# Designing an antibody Fv against an XRE family regulator

An arginine at the start of a helix was the most distinctive residue of this site, offering both a charged side chain and an accessible backbone. The target was an XRE family transcriptional regulator from Enterobacterales, possibly just one domain of it. All structures and outcomes here were computed, and none was measured.

Target sequence: MEVFDFKKFWNGLTIKQREAFSQRTGYSQLYLSHQLRYAKRKPSLSKLNKLYDICIEFGADTTREQLINFFIR

Starting Fv: VH: QVQLQQSGAELAKPGASVNLSCKASGYDLESLFIHWVKQRPGQGLEWIGYIVLFTGVTSYNQQFKDKATLTADKSSSTAYMQLSRLTYEDSSVYYCARFINYYGDDPNNRDVWGTGTTVTVSS VL: DVLMTQIPLSLPVSLGDQASISCRSSQNLQDLDGNNYLEWYLQKPGQSPKLLIYKASNRYSGVPDRFSGSGSGTDFTLKISRVEAEDLGVYYCFQRYNRLATFGSGTKLEIK

The two are predicted to dock like this:
Amino acid sequence: MEVFDFKKFWNGLTIKQREAFSQRTGYSQLYLSHQLRYAKRKPSLSKLNKLYDICIEFGADTTREQLINFFIR
Amino acid sequence: QVQLQQSGAELAKPGASVNLSCKASGYDLESLFIHWVKQRPGQGLEWIGYIVLFTGVTSYNQQFKDKATLTADKSSSTAYMQLSRLTYEDSSVYYCARFINYYGDDPNNRDVWGTGTTVTVSS
Amino acid sequence: DVLMTQIPLSLPVSLGDQASISCRSSQNLQDLDGNNYLEWYLQKPGQSPKLLIYKASNRYSGVPDRFSGSGSGTDFTLKISRVEAEDLGVYYCFQRYNRLATFGSGTKLEIK
């Protein structure tokens, strides 16, 4: 039912937060900004679980299921 | 290694507030979640909430959202919990803890608990 | 909120007995990778809780192999194959699947 708006979440991060988020996830800022923000690529299951933990660290209001739903078409 | 050092015992009157602290030392990471746990004498463990030390992001057990306020001072690596409008039922030991990260593989990824801070509410 | 039901509340044993403790979650604790966000803790008198099992079945470092965890989704079990005196105390299951966490009510393991 509910979908986490990862695009809105990413757009709301400051420049320094995006740098830290990129370092923590292992994705480049360009990949996050151009591919993941628009759900053009679906992370592997292992990476989705890590991505969830890091989203929570940066203030995302989401569940694991809601984050997955953002990447499912 | 991460160690969690908690502040000393507190004695307070009903209606007052107290502030508890939990200082992280050793390997101090940006991903450090500090959890708070209540235990009444002879009773079980109750999860209160967490704060992310570096970002200040919190999550609360609904039962405690009007009782506990979690804050952090990044520069001193210290998490704080304020307990407000104290009643006799707030008399407990309060632990801070860092739980293992299921996706972490560094040697400092350990389950760590403070020794607890006793709060006694007495008139 | 996720409810954690723990059975039994008290478990009297003789040293050398097998002990079994059950924990049931009101919600599925299994993530996309099949990991269960279920932990077991032991609290000995006067001490902070100590982690025994994480991910439902993984023994934490230094935990003897007489402790084993099993289960998936909503139903979980901790077993102690041969209880020793140092195993006495209160056992808690603990879930932290999403941003909210919950302890079970506890099981006191004691000598009968």

Numbering runs sequentially along each chain. Binder residues are marked heavy or light; all others belong to the target.

Initially, light CDR3 held that arginine, Arg64, along with Tyr52 and Asp61. Light CDR1 lay against Leu45, Asn49 and Ile68, while heavy Phe33 covered Ile56 and Glu57. Each trial was compared with the reference, the best design up to then.

## Trial 1

Mutating light leucine 32 to tyrosine was favored by the calculation and gave a new reference. Leucine had touched Leu45 and Ile68, whereas the ring kept only Ile68. Heavy Tyr103 also gained contact with Ser46, but these shifts did not clearly explain the improvement.

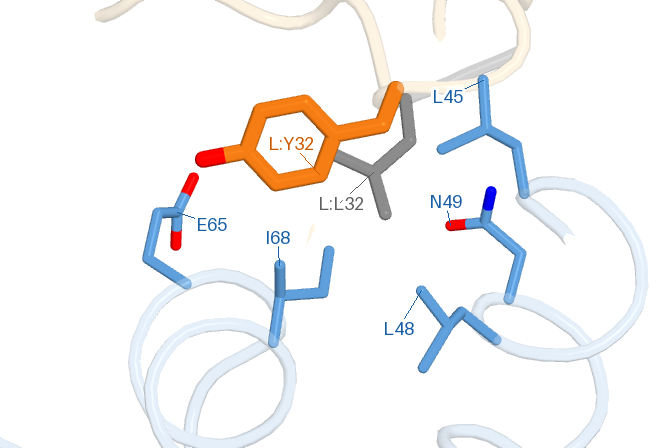
Light leucine 32 to tyrosine near Leu45 and Ile68, with the old side chain gray, the new one orange and target residues blue. Here and below, any dashes link polar atoms that lie close in one sampled model; a bond that most other predictions lack is treated as absent in the text.

## Trial 2

Heavy aspartate 111 to serine, light tyrosine 32 to leucine and light aspartate 33 to alanine were together predicted to diminish binding. Heavy 111 had no lasting contact in either form. Light Leu32 regained Leu45, but light Ala33 lost Ser46. Heavy Tyr103 reached Lys50 while losing Ser46 and its hydrogen bond to Asn49. No single mutation could be blamed.

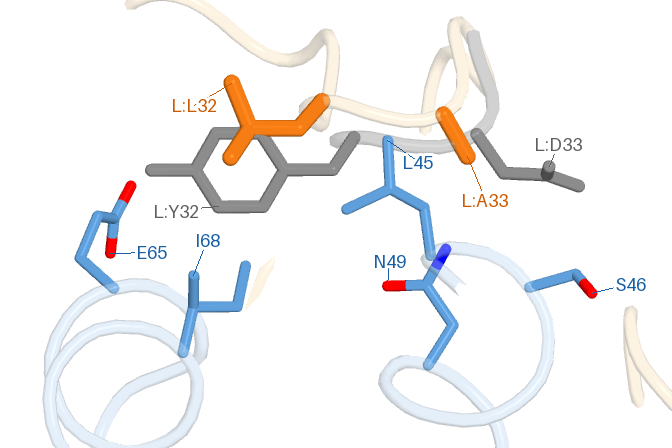
Light tyrosine 32 to leucine and aspartate 33 to alanine, beside Leu45, Ser46 and Ile68.

## Trial 3

The calculation strongly disfavored light tyrosine 97 to aspartate. The tyrosine had lain against Arg64 and Glu65, hydrogen bonding to Glu65 and, through its backbone, to Arg64. The variant could not be placed reliably. Aspartate might seem a natural partner for arginine, but it probably sacrificed the ring's broad surface and brought negative charge near Glu65.

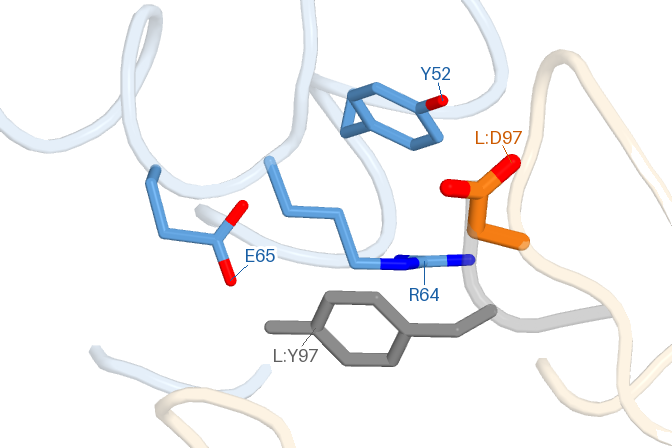
Light tyrosine 97 to aspartate, overlaid on the earlier pose near Arg64 and Glu65.

## Trial 4

Three light mutations, tyrosine 37 to phenylalanine, tyrosine 97 to proline and asparagine 98 to serine, were predicted to diminish binding sharply. No dependable pose emerged. All three original residues had hydrogen bonded to Arg64. Phenylalanine lacks the hydroxyl, proline constrains the backbone and serine has less reach, so any of them could have contributed.

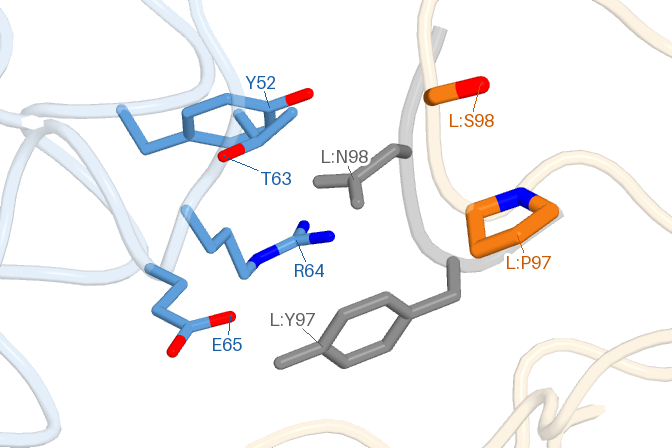
Light tyrosine 97 to proline and asparagine 98 to serine, with Tyr52, Thr63 and Arg64.

## Trial 5

Combining light tyrosine 97 to phenylalanine, asparagine 98 to aspartate and arginine 99 to glycine was heavily disfavored by the calculation. The binding geometry became uncertain. Glycine removed the side chain that had touched Ile56 and formed a salt bridge with Asp61. Aspartate, unlike light Asn98, could not donate a side-chain hydrogen bond, which may have weakened the hold on Tyr52 or the Arg64 backbone.

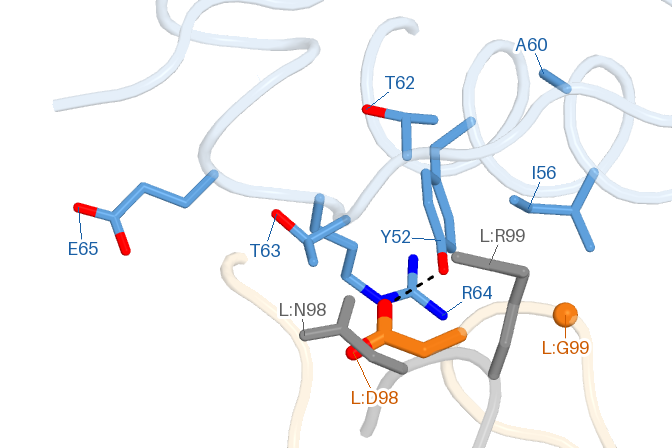
Light asparagine 98 to aspartate and arginine 99 to glycine, near Tyr52, Ile56 and Arg64.

## Trial 6

Heavy glutamate 30 to threonine, serine 31 to glycine and arginine 110 to glutamate were predicted to boost binding, and this variant became the reference. Heavy 30 exchanged a salt bridge with Arg24 for simple contact, heavy Gly31 grazed Arg24 and Glu57, and heavy 110 stayed clear of the target. Heavy Tyr103 gained Lys50 but lost its Asn49 hydrogen bond. The source of the gain was unclear, though the salt bridge appeared dispensable.

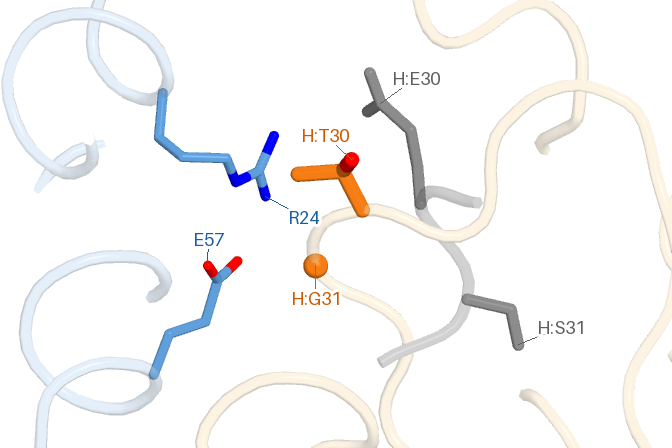
Heavy glutamate 30 to threonine and serine 31 to glycine, beside Arg24 and Glu57.

## Trial 7

With heavy tyrosine 50 to arginine, heavy valine 57 to isoleucine and light aspartate 31 to glutamate, predicted binding diminished greatly. The model found no convincing arrangement. The original residues had, respectively, brushed Ile56, rested on Gly59 and hydrogen bonded to Asn49. A charge beside hydrophobic Ile56, or longer side chains at the other positions, may have disrupted the fit.

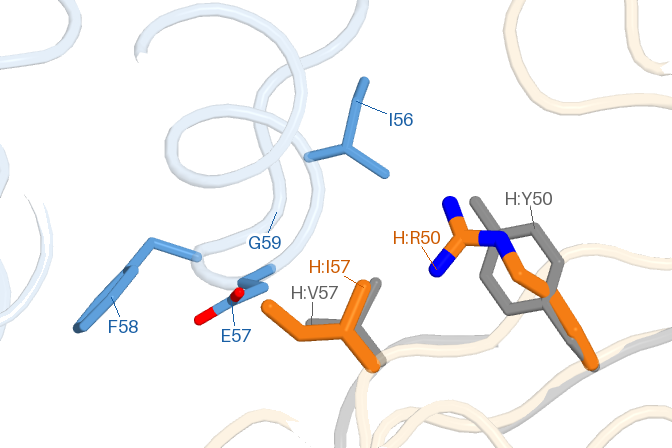
Heavy valine 57 to isoleucine and tyrosine 50 to arginine, overlaid on the earlier pose near Ile56 and Gly59.

## Trial 8

Light aspartate 33 to alanine, this time alone, left predicted binding essentially unchanged, and the reference stood. Both residues touched Leu45, suggesting that the carboxylate added little. Elsewhere, heavy Asp105 reached Lys50 and light Tyr37 gained a hydrogen bond to Asn49, without net benefit.

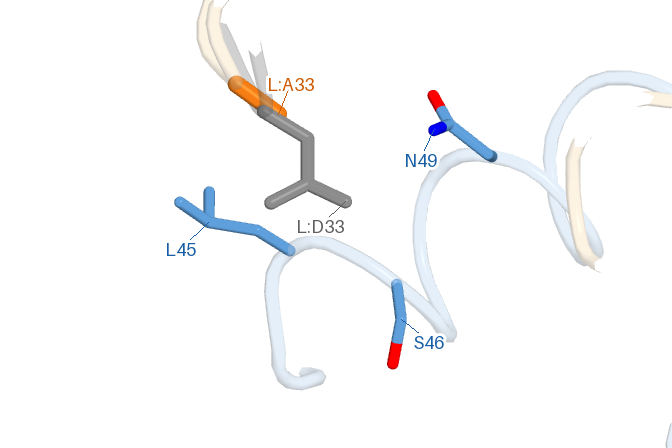
Light aspartate 33 to alanine, near Leu45, Ser46 and Asn49.

## Trial 9

The calculation strongly disfavored heavy valine 52 to methionine, heavy tyrosine 103 to histidine and light aspartate 31 to threonine as a set. Yet heavy Met52 kept Glu57, heavy His103 kept Lys50 and added a hydrogen bond to Asp53, and light Thr31 still bonded to Asn49. The losses lay elsewhere: light Tyr37 no longer hydrogen bonded to Arg64, heavy Thr30 left Arg24, and heavy Thr55 stopped resting against Glu57. These may have outweighed the local gains.

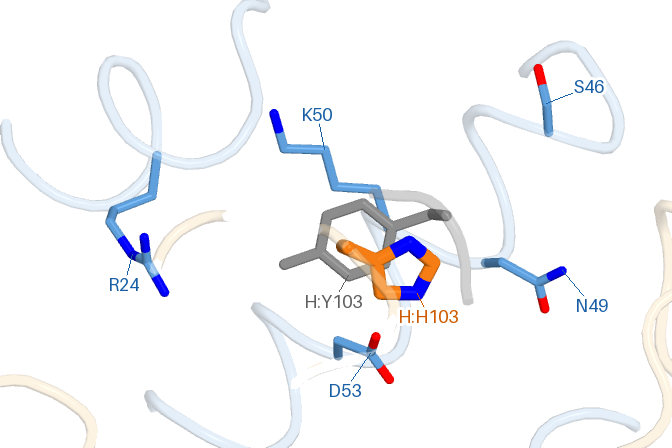
Heavy tyrosine 103 to histidine, among Asn49, Lys50 and Asp53.

## Trial 10

Heavy valine 57 to alanine, heavy asparagine 101 to glutamine and light tyrosine 32 to leucine were favored by the calculation and carried into the reference. Heavy Ala57 only skimmed Gly59 and its neighbors, and heavy 101 lost a faint contact with Asp53. Light Leu32 traded Glu65 for Leu45 while keeping Ile68, a sensible hydrophobic match. Heavy Tyr103 recovered its Asn49 hydrogen bond. Since tyrosine had beaten leucine in trial 1, the reversal could not be credited alone.

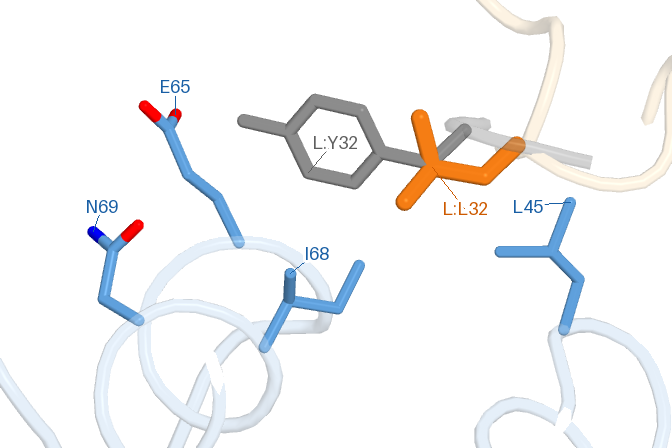
Light tyrosine 32 to leucine, with Leu45, Glu65 and Ile68.

## Trial 11

Heavy tyrosine 50 to serine was predicted to diminish binding. The ring had made only glancing contact with Ile56, and serine made no persistent contact. Heavy Tyr103, however, left Ser46 and Asn49 for Asp53, suggesting that the ring at heavy 50 helped support the surrounding loops.

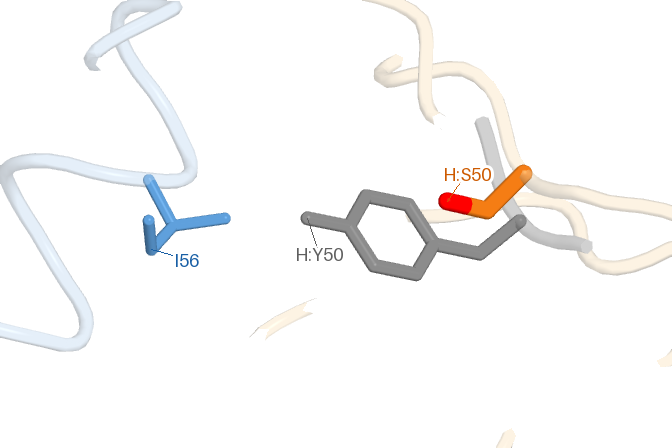
Heavy tyrosine 50 to serine, beside Ile56.

## Trial 12

Together, heavy valine 52 to tyrosine, heavy tyrosine 103 to histidine and light asparagine 98 to methionine were strongly disfavored by the calculation. The complex had no trustworthy pose. A ring may have crowded Glu57, and histidine may have covered Ser46, Asn49 and Lys50 less well. Methionine could not reproduce the amide's hydrogen bonding near Tyr52 and Arg64.

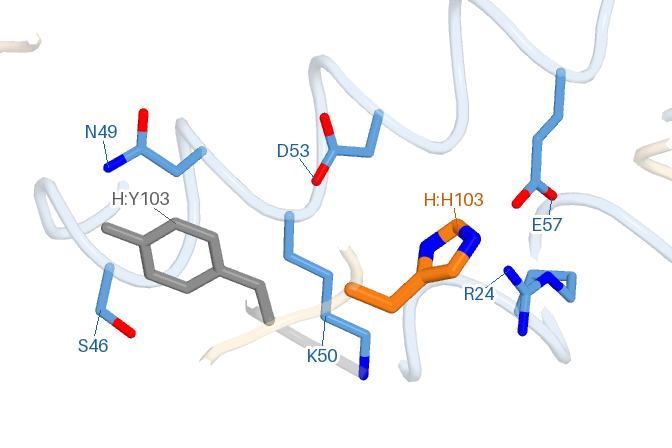
Heavy tyrosine 103 to histidine, near Ser46, Asn49 and Lys50.

## Trial 13

The calculation was largely indifferent to light leucine 32 to glutamine, so leucine stayed. Glutamine touched Leu45 and Ile68 just as leucine had, probably through its methylene groups. This position apparently tolerated a polar tip.

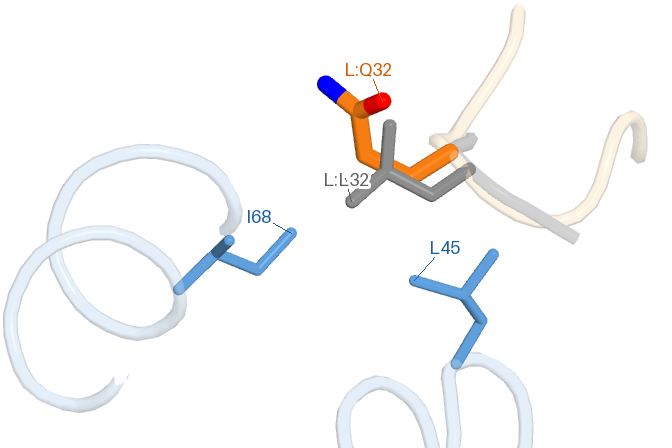
Light leucine 32 to glutamine, against Leu45 and Ile68.

## Trial 14

Predicted binding diminished steeply with heavy tyrosine 103 to arginine, light tyrosine 97 to phenylalanine and light asparagine 98 to histidine. The pose was unresolved. Arginine would have put positive charge where tyrosine had touched Lys50, while the light mutations altered residues holding Arg64 and Tyr52. Their separate effects remained unknown.

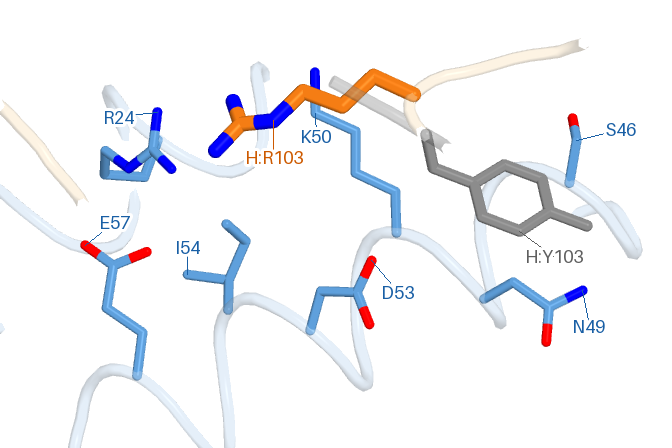
Heavy tyrosine 103 to arginine, overlaid on the earlier pose near Asn49, Lys50 and Asp53.

## Trial 15

Light arginine 99 to tyrosine was disfavored by the calculation. The ring kept Ile56, lay against Tyr52 and hydrogen bonded to Asp53, but the Asp61 salt bridge and the backbone bond to Tyr52 disappeared. Heavy Tyr103 also swung from Ser46 and Asn49 toward Arg24 and Asp53. The new contacts apparently did not make up for the old ones.

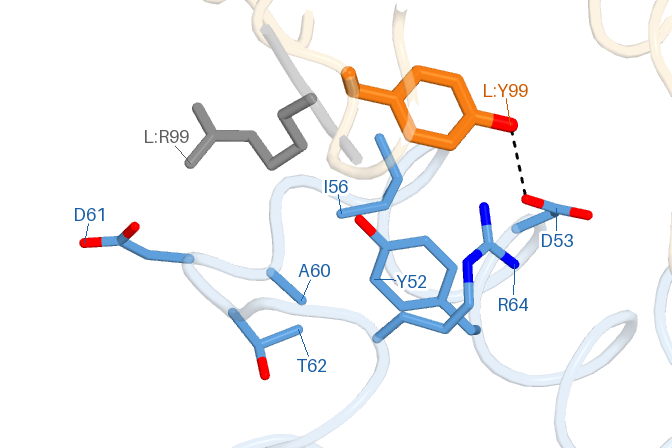
Light arginine 99 to tyrosine, with Tyr52, Asp53, Ile56 and Asp61.

## Trial 16

Changing light asparagine 98 to glycine was predicted to diminish binding. Asparagine had touched Thr63 and hydrogen bonded to Tyr52 and the Arg64 backbone; glycine merely grazed Tyr52. Light Arg99 also lost its backbone bond to Tyr52, suggesting that the asparagine both gripped the target and steadied its own loop.

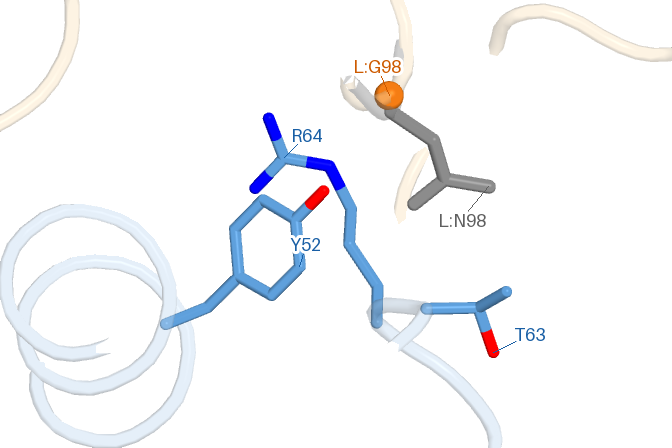
Light asparagine 98 to glycine, near Tyr52, Thr63 and Arg64.

## What this target wants

The best design came from trial 10. It had a confidently modelled interface and was strongly favored over the start by the calculation. It carried heavy Thr30, Gly31, Ala57, Gln101 and Glu110, with the light chain back at its original sequence.

Final Fv: VH: QVQLQQSGAELAKPGASVNLSCKASGYDLTGLFIHWVKQRPGQGLEWIGYIVLFTGATSYNQQFKDKATLTADKSSSTAYMQLSRLTYEDSSVYYCARFIQYYGDDPNNEDVWGTGTTVTVSS VL: DVLMTQIPLSLPVSLGDQASISCRSSQNLQDLDGNNYLEWYLQKPGQSPKLLIYKASNRYSGVPDRFSGSGSGTDFTLKISRVEAEDLGVYYCFQRYNRLATFGSGTKLEIK

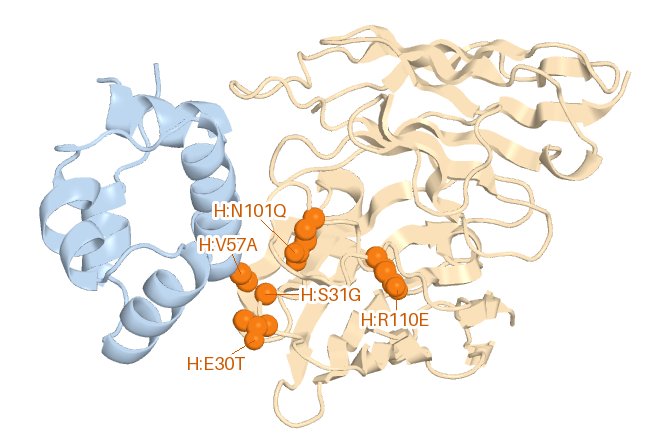
The final complex, with the target pale blue, the binder pale orange and side chains that differ from the start as orange spheres.

The predictions favored an intact light CDR3: tyrosine at 97 against Arg64, asparagine at 98 linking Tyr52 to the Arg64 backbone, and arginine at 99 pairing with Asp61. They also favored keeping heavy Tyr50 over serine, probably for support.

Light Tyr37 bonding to Arg64, light Asp31 bonding to Asn49, heavy Val52 against Glu57 and heavy Tyr103 along Ser46, Asn49 and Lys50 all seemed worth retaining, though they were only mutated in groups. Heavy Phe33 and Thr55, at Ile56 and Glu57, went untested. Light 32 and 33 offered more freedom near Leu45 and Ile68.

The predictions argued against aspartate at light 97, stripping the amide from light 98, and trading the Asp61 salt bridge for an aromatic contact.